# Fitting a helical minibinder to a RelE/ParE family toxin

The surface this minibinder covers is a patch of β-strands, rich in hydrophobic side chains and bordered by a helix, loops and several charged residues. It belongs to the target, a bacterial RelE/ParE family toxin from a type II toxin-antitoxin system.

Target sequence: MLRWLDAALADLRAIKKYIAEENPDAARRVIASIRSETNILLNQSTIGRVGRIADTRELVMSQYPYIVAYRELNGEVQILAVVHTSRRWPEQLAKTKK

Starting binder sequence: DEEEEPEEIEEEAERIARGAVRYIRKKGMSAEEAEKEKRRRARRGKERAVRRGERDETNALILQIKIYFAISVMLAILSQ

All structures and binding effects here come from computation, not measurement, and may be mistaken.

The starting binder, the first incumbent, meets the target through helix 3. Its Leu61, Ile62 and Ile65 gather around target Leu80, while its Phe69 lies against target Glu58, Ile67 and Val83. Binder Thr58 hydrogen-bonds to target Arg71, and binder Lys66 forms a salt bridge with target Asp11. Each variant is made from the incumbent, the best design so far, and compared with it.

## K66R

What happens when one positive side chain in helix 3 replaces another?

K66R is predicted to be neutral, and the incumbent stays. Arginine could in principle preserve the salt bridge to target Asp11, but the variant's placement is too uncertain to tell.

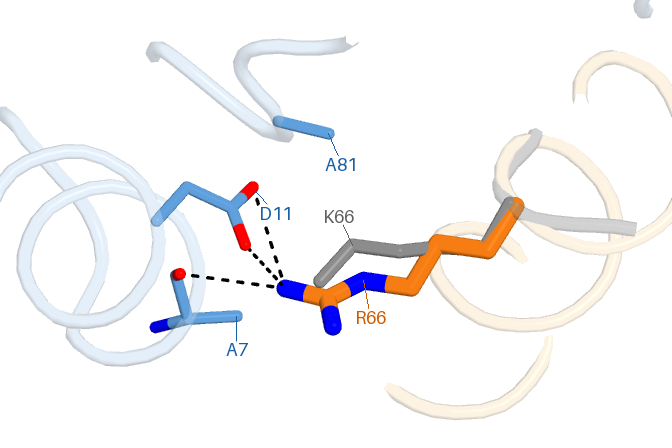
K66R is shown near target Ala7, Asp11 and Ala81, with the old side chain gray, the new one orange and target residues blue. Only one of the repeated predictions is pictured each time, with dashes for its possible hydrogen bonds; the description keeps to bonds found in a majority of the models.

## L61D+Q64R+F69M

How does helix 3 respond to two new charges and a methionine?

With L61D+Q64R+F69M, the modelled interaction gets weaker. In the incumbent, Leu61 touches target Thr56, Arg71 and Leu80, and Gln64 rests against target Ile53. No reliable pose emerges for the variant. Charges beside hydrophobic surface may be costly, as may losing the binder's Phe69 ring.

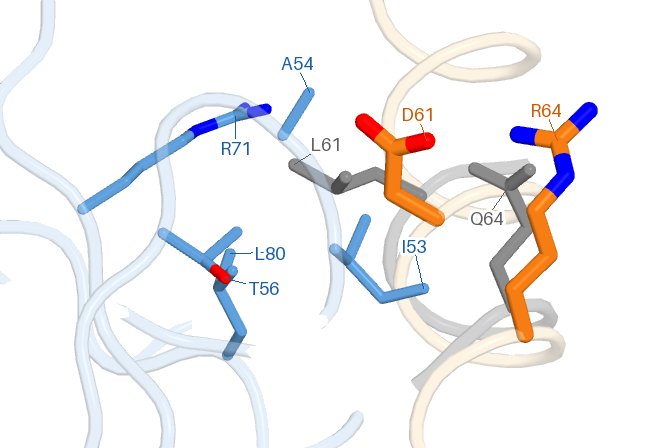
L61D and Q64R appear with target Ile53, Thr56, Arg71 and Leu80.

## L61V+I62W+Q80D

What follows from shrinking one hydrophobic residue, enlarging its neighbour and making the tail acidic?

L61V+I62W+Q80D is predicted to diminish binding. The binder's Ile62 fits against target Ala7 and Leu80, where tryptophan might be too bulky, while its Gln80 has no steady partner. The new contacts are unresolved, so no single mutation can be blamed.

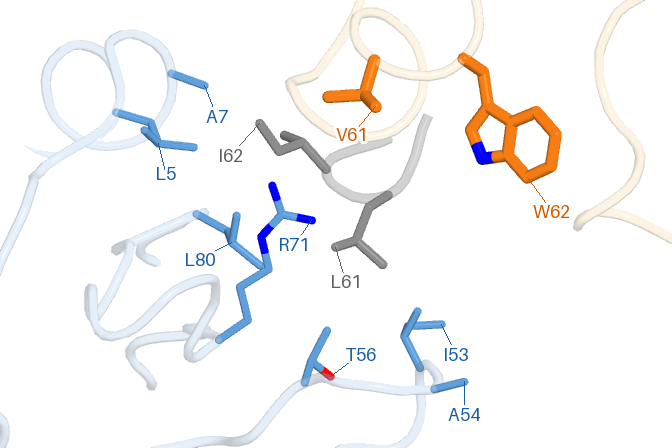
L61V and I62W are laid onto the earlier design's pose, near target Ala7, Thr56, Arg71 and Leu80.

## I62T+F69Y+Q80I

How do two added hydroxyl groups and a hydrophobic final residue fare?

I62T+F69Y+Q80I is expected to be a weaker binder. Binder positions 62 and 69 face largely hydrophobic surface, including target Leu80 and Val83 respectively. Burying an unpaired hydroxyl could be unfavorable, though there is no dependable structure to confirm this.

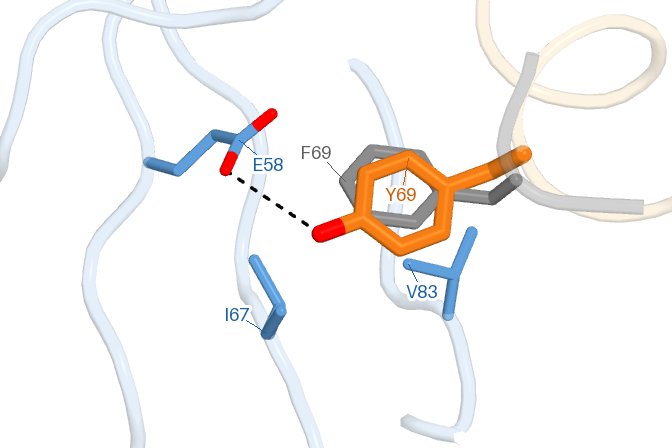
F69Y is shown beside target Glu58, Ile67 and Val83.

## L61F

What does an aromatic ring do at binder position 61?

L61F alone is predicted to be deleterious. Leucine sits among target Thr56, Arg71 and Leu80, whereas the phenylalanine cannot be placed with confidence. Both are hydrophobic, so size or shape probably matters here.

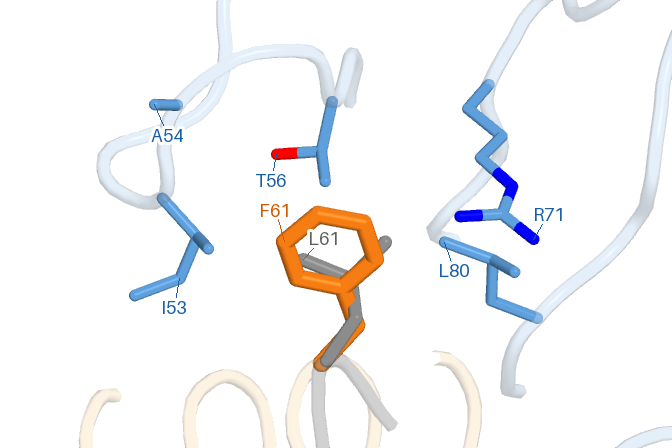
L61F appears among target Ile53, Thr56, Arg71 and Leu80.

## Q64F+Y68N+S72L

What if three successive turns of helix 3 change together?

Q64F+Y68N+S72L is predicted to be tolerated, but is not carried forward. The original residues touch target Ile53, Arg52 and Trp89, respectively. Their replacements have no clear placement, and gains could be masking losses.

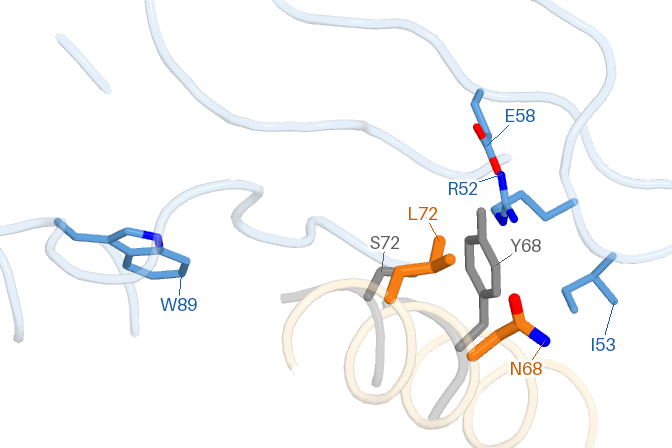
Y68N and S72L are shown with target Arg52, Ile53, Glu58 and Trp89.

## L61A+Y68R

How does the binder fare with a leucine trimmed to alanine and a tyrosine exchanged for arginine?

The modelled interaction gets weaker with L61A+Y68R. Alanine probably cannot fill leucine's space beside target Leu80, and arginine would bring a positive charge to where tyrosine meets target Arg52. Both explanations are inferences, since the pose is uncertain.

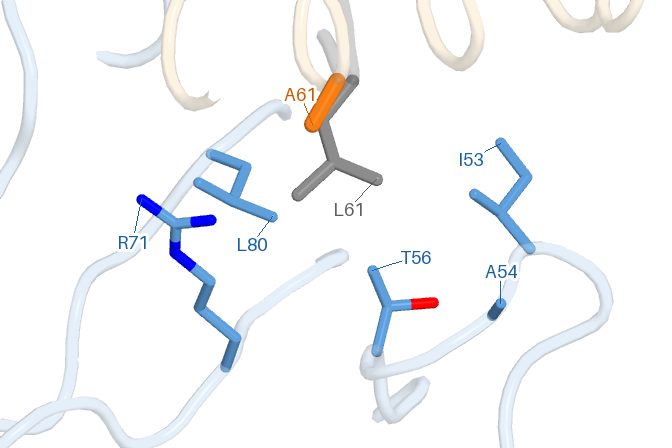
L61A is drawn with target Ile53, Thr56, Arg71 and Leu80.

## R43E+Y68Q

What comes of reversing a charge in helix 2 while putting glutamine at binder position 68?

R43E+Y68Q is predicted to boost binding greatly, and becomes the incumbent. Binder Gln68 lies against target Ile53, whereas the tyrosine touched Arg52. The pose shifts, bringing binder Pro6 onto target Asp6, Ala7 and Ala10 and drawing binder Ser72 away from target Trp89.

Binder position 43 has no steady contact before or after, although glutamate might help by reducing the positive charge of helix 2. Neither mutation can be credited alone.

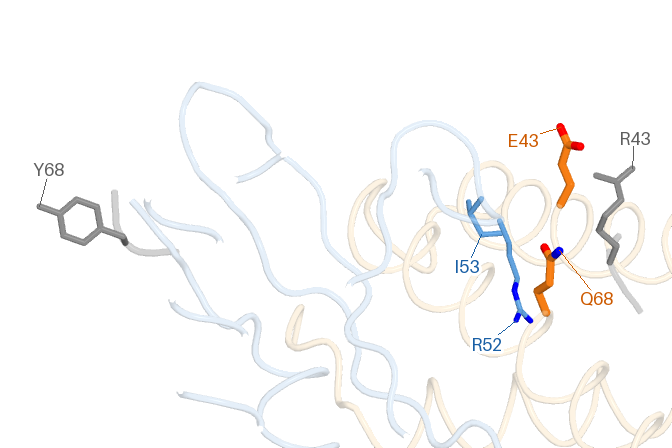
Y68Q and R43E are shown with target Arg52 and Ile53, the old binder laid onto the new pose.

## V73N

What does a polar side chain do toward the end of helix 3?

V73N is predicted to be advantageous, and is carried forward. Valine only grazes target His84 and Arg87. Asparagine hydrogen-bonds to the backbone of target His84 and Ser86 and also rests against Ser86. Its amide appears to suit backbone groups that valine's side chain cannot pair with.

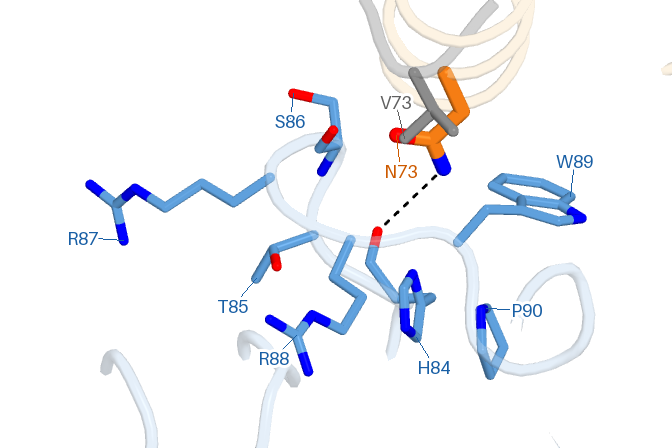
V73N appears alongside the target stretch from His84 to Pro90.

## P6L+F69N

What results from leucine in helix 1 together with asparagine at binder position 69?

P6L+F69N is predicted to be neutral, leaving the incumbent in place. Binder Leu6 keeps proline's contacts with target Asp6 and Ala7 but loses Ala10. The incumbent's Phe69 touches target Arg52, Ile67 and Val83. Asparagine gives up Ile67, retains Val83 and hydrogen-bonds to Arg52 and the target's His84 backbone, which may offset the lost packing.

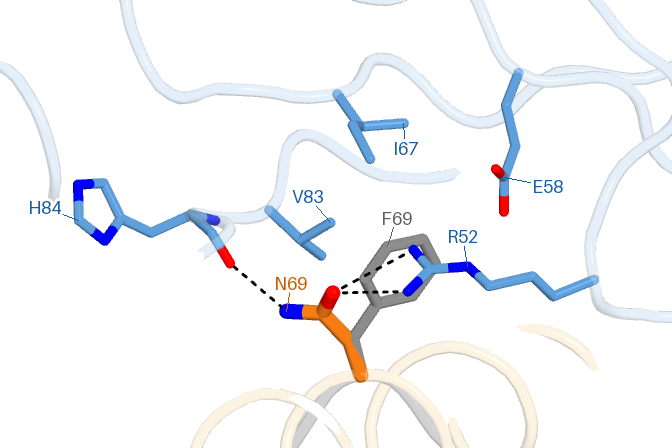
F69N is shown with target Arg52, Ile67, Val83 and His84.

## T58W+Q64V

How does helix 3 fare when two polar residues become hydrophobic?

T58W+Q64V is predicted to be severely damaging. Tryptophan lacks the threonine hydroxyl suited to bonding with target Arg71, and valine puts a branched side chain, less favorable in helices, beside target Ile53. Either could matter, and the variant has no trustworthy pose.

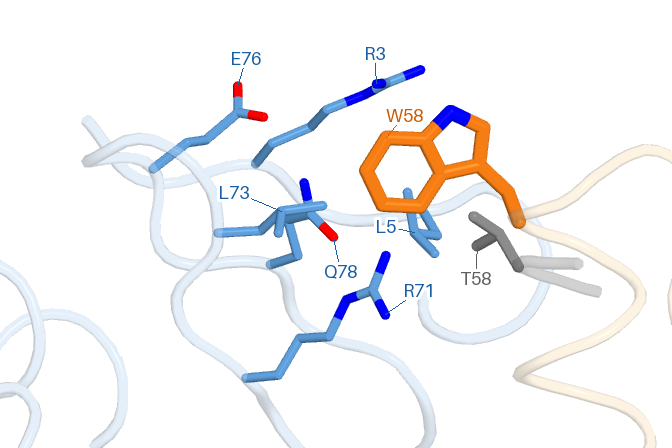
T58W is drawn near target residues including Leu5, Arg71 and Leu73.

## L61F+I62A+F69Y

What happens when bulk is redistributed along the hydrophobic face of helix 3?

L61F+I62A+F69Y is expected to be a far weaker binder. Its contacts cannot be assigned, but L61F is already unfavorable alone in the starting design. Alanine may also leave a gap beside target Ala7 and Leu80, and tyrosine's hydroxyl may fit poorly near target Ile67.

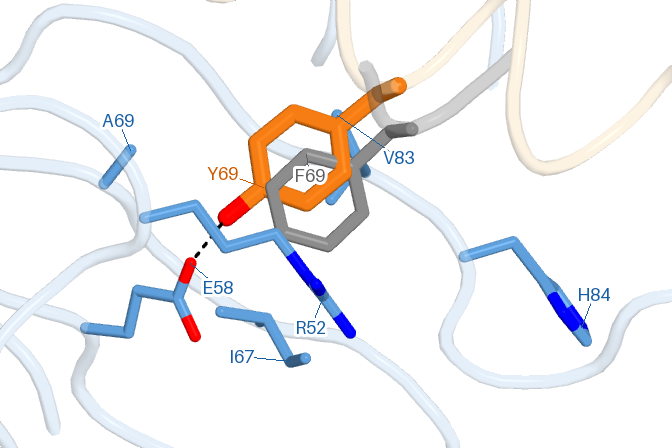
F69Y appears with target Arg52, Glu58, Ile67 and Val83.

## P6K+F69Q

What do lysine at binder position 6 and glutamine at 69 do together?

The modelled interaction gets much weaker with P6K+F69Q. Of proline's three target partners, lysine keeps only Ala10. Glutamine bonds to target Arg52 and touches Val83, but lacks both phenylalanine's Ile67 contact and asparagine's bond to His84. The pose also shifts, separating binder Leu61 from target Arg71 and binder Gln68 from target Ile53, so the cost may be spread across the interface.

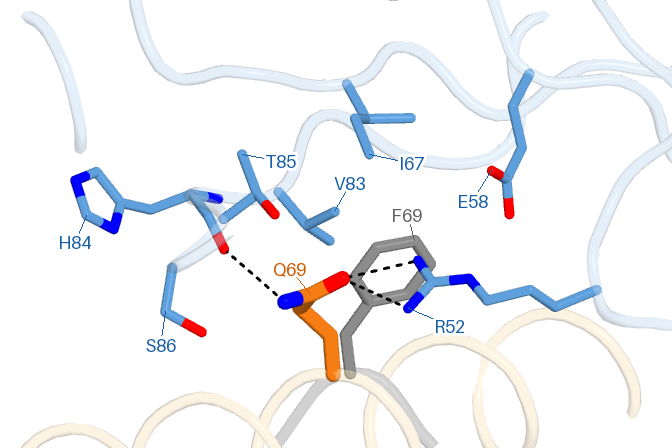
F69Q is shown among target Arg52, Ile67, Val83 and His84.

## E10N+F69H

What is the effect of removing a helix 1 charge while placing histidine at binder position 69?

E10N+F69H is predicted to diminish binding. Asparagine removes a negative charge close to target Asp11, which should ease repulsion. However, histidine retains only target Val83 among phenylalanine's partners, and binder Asn73 loses its bond to the target's His84 backbone. These losses plausibly outweigh any relief.

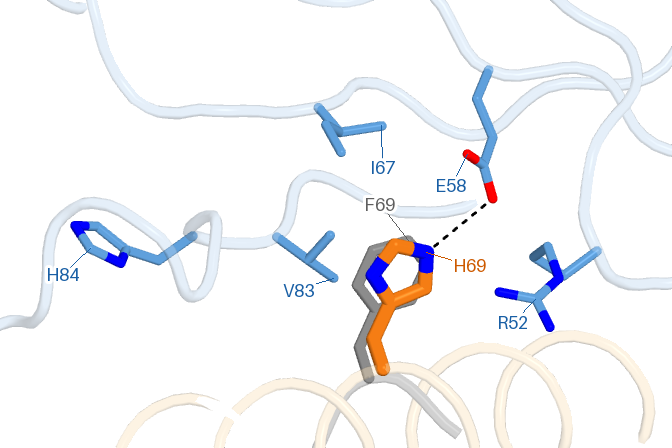
F69H is drawn beside target Arg52, Ile67, Val83 and His84.

## P6I

How does isoleucine compare with proline in helix 1?

P6I is predicted to be tolerated, and the incumbent is unchanged. Both residues cover target Asp6, Ala7 and Ala10. Binder Lys38 is no longer close to the like-charged target Arg52, but this brings no evident gain.

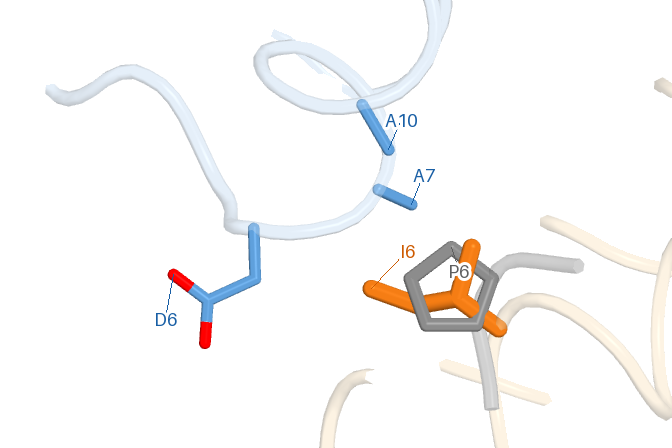
P6I appears against target Asp6, Ala7 and Ala10.

## S72M

What does a longer side chain do at binder position 72?

S72M is predicted to be neutral and is not kept. Serine only brushes target Arg52, and methionine adds an equally faint contact with target Thr85, suggesting that this position is now peripheral.

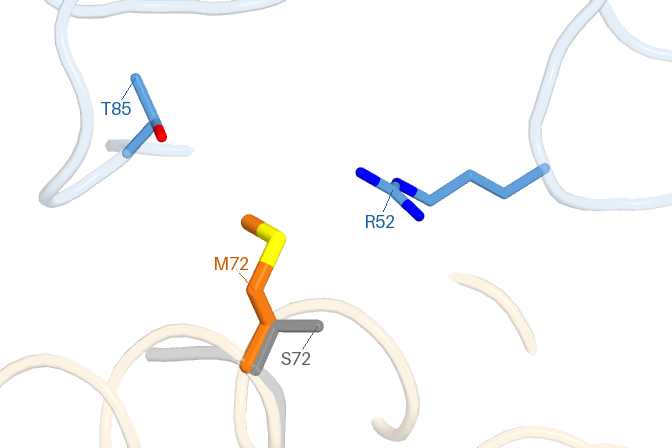
S72M is shown with target Arg52 and Thr85.

## Q64M

What if binder Gln64 gives way to a nonpolar residue of similar length?

Q64M is predicted to be strongly deleterious. Both side chains rest against target Ile53, and binder Leu61 even regains its contact with target Leu80. The contacts do not explain this result.

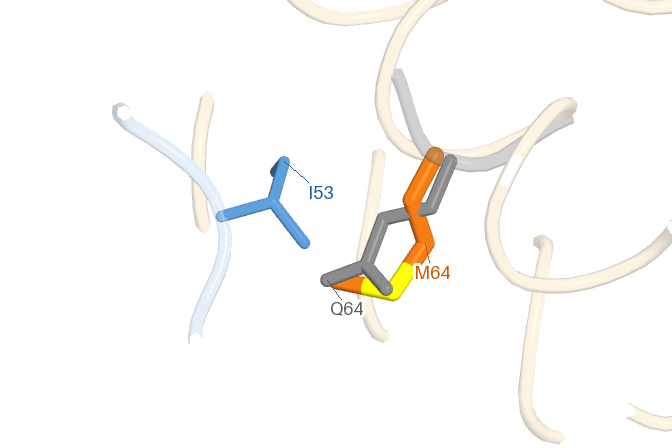
Q64M is drawn next to target Ile53.

## P6I+Q64A+Q68Y

How does the binder respond to isoleucine at position 6, alanine at 64 and a return to tyrosine at 68?

P6I+Q64A+Q68Y is predicted to be beneficial and becomes the incumbent. Binder Ile6 touches target Asp6 and Ala7, and the small Ala64 still reaches target Ile53. Binder Tyr68 keeps glutamine's Ile53 contact while adding packing and a hydrogen bond with target Arg52. Elsewhere, binder Leu61 regains target Leu80, and binder Lys38 no longer lies near target Arg52.

Since P6I alone is neutral, the gain probably involves one or both of the other mutations, whose effects are not separated.

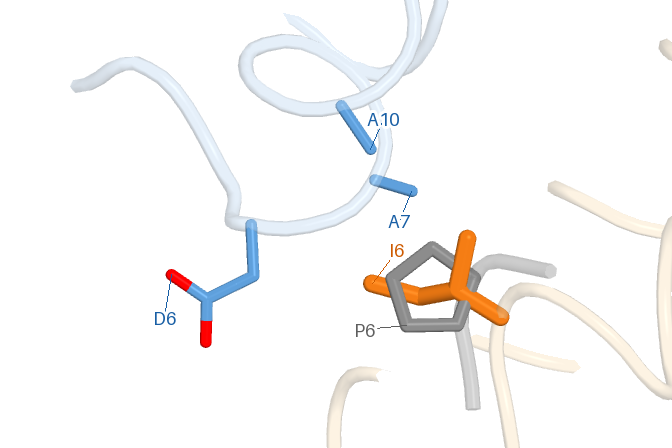
P6I is shown near target Asp6, Ala7 and Ala10.

## The resulting design

The best design overall carries P6I+R43E+Q64A+V73N, with its original Tyr68 restored. It has a confidently modelled interface and is expected to be a far stronger binder than the starting design.

Final binder sequence: DEEEEIEEIEEEAERIARGAVRYIRKKGMSAEEAEKEKRRRAERGKERAVRRGERDETNALILAIKIYFAISNMLAILSQ

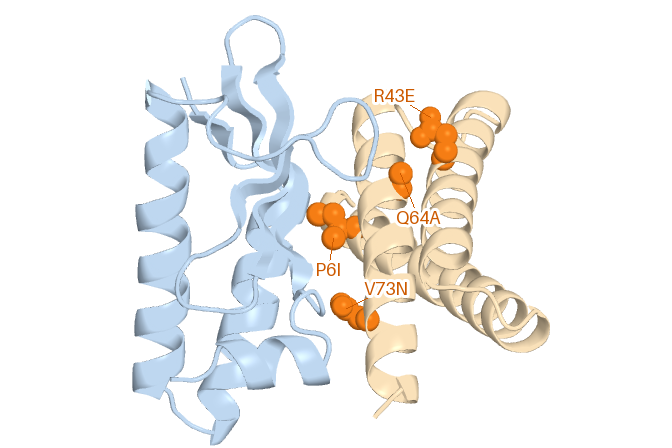
The whole final complex shows the target in pale blue and the binder in pale orange, with side chains that differ from the start as orange spheres.

## What this target wants from a binder

The predictions favor a helix with aliphatic Leu61, Ile62 and Ile65 around target Leu80. Every variant that alters binder position 61 or 62 is predicted to bind more weakly, although only L61F is tested alone and Ile65 is never varied. Binder Phe69 extends this face over target Ile67 and Val83. Among its replacements, all made alongside other mutations, only asparagine appears tolerated.

Around that core, the models favor polar groups with specific partners: binder Thr58 with target Arg71, binder Lys66 with target Asp11, and binder Tyr68 with target Arg52. Asparagine at binder position 73, bonding to the target's His84 and Ser86 backbone, gives the only predicted gain isolated to one mutation.

Proline or isoleucine at binder position 6 can cover the target helix near Ala7. Binder Glu43 and Ala64 belong to favored combinations, though their individual worth is unknown. The predictions argue against phenylalanine at binder position 61 and methionine at 64, and more tentatively against shrinking, enlarging or charging the aliphatic core. Added hydrophobic bulk alone brings no predicted gain in these variants.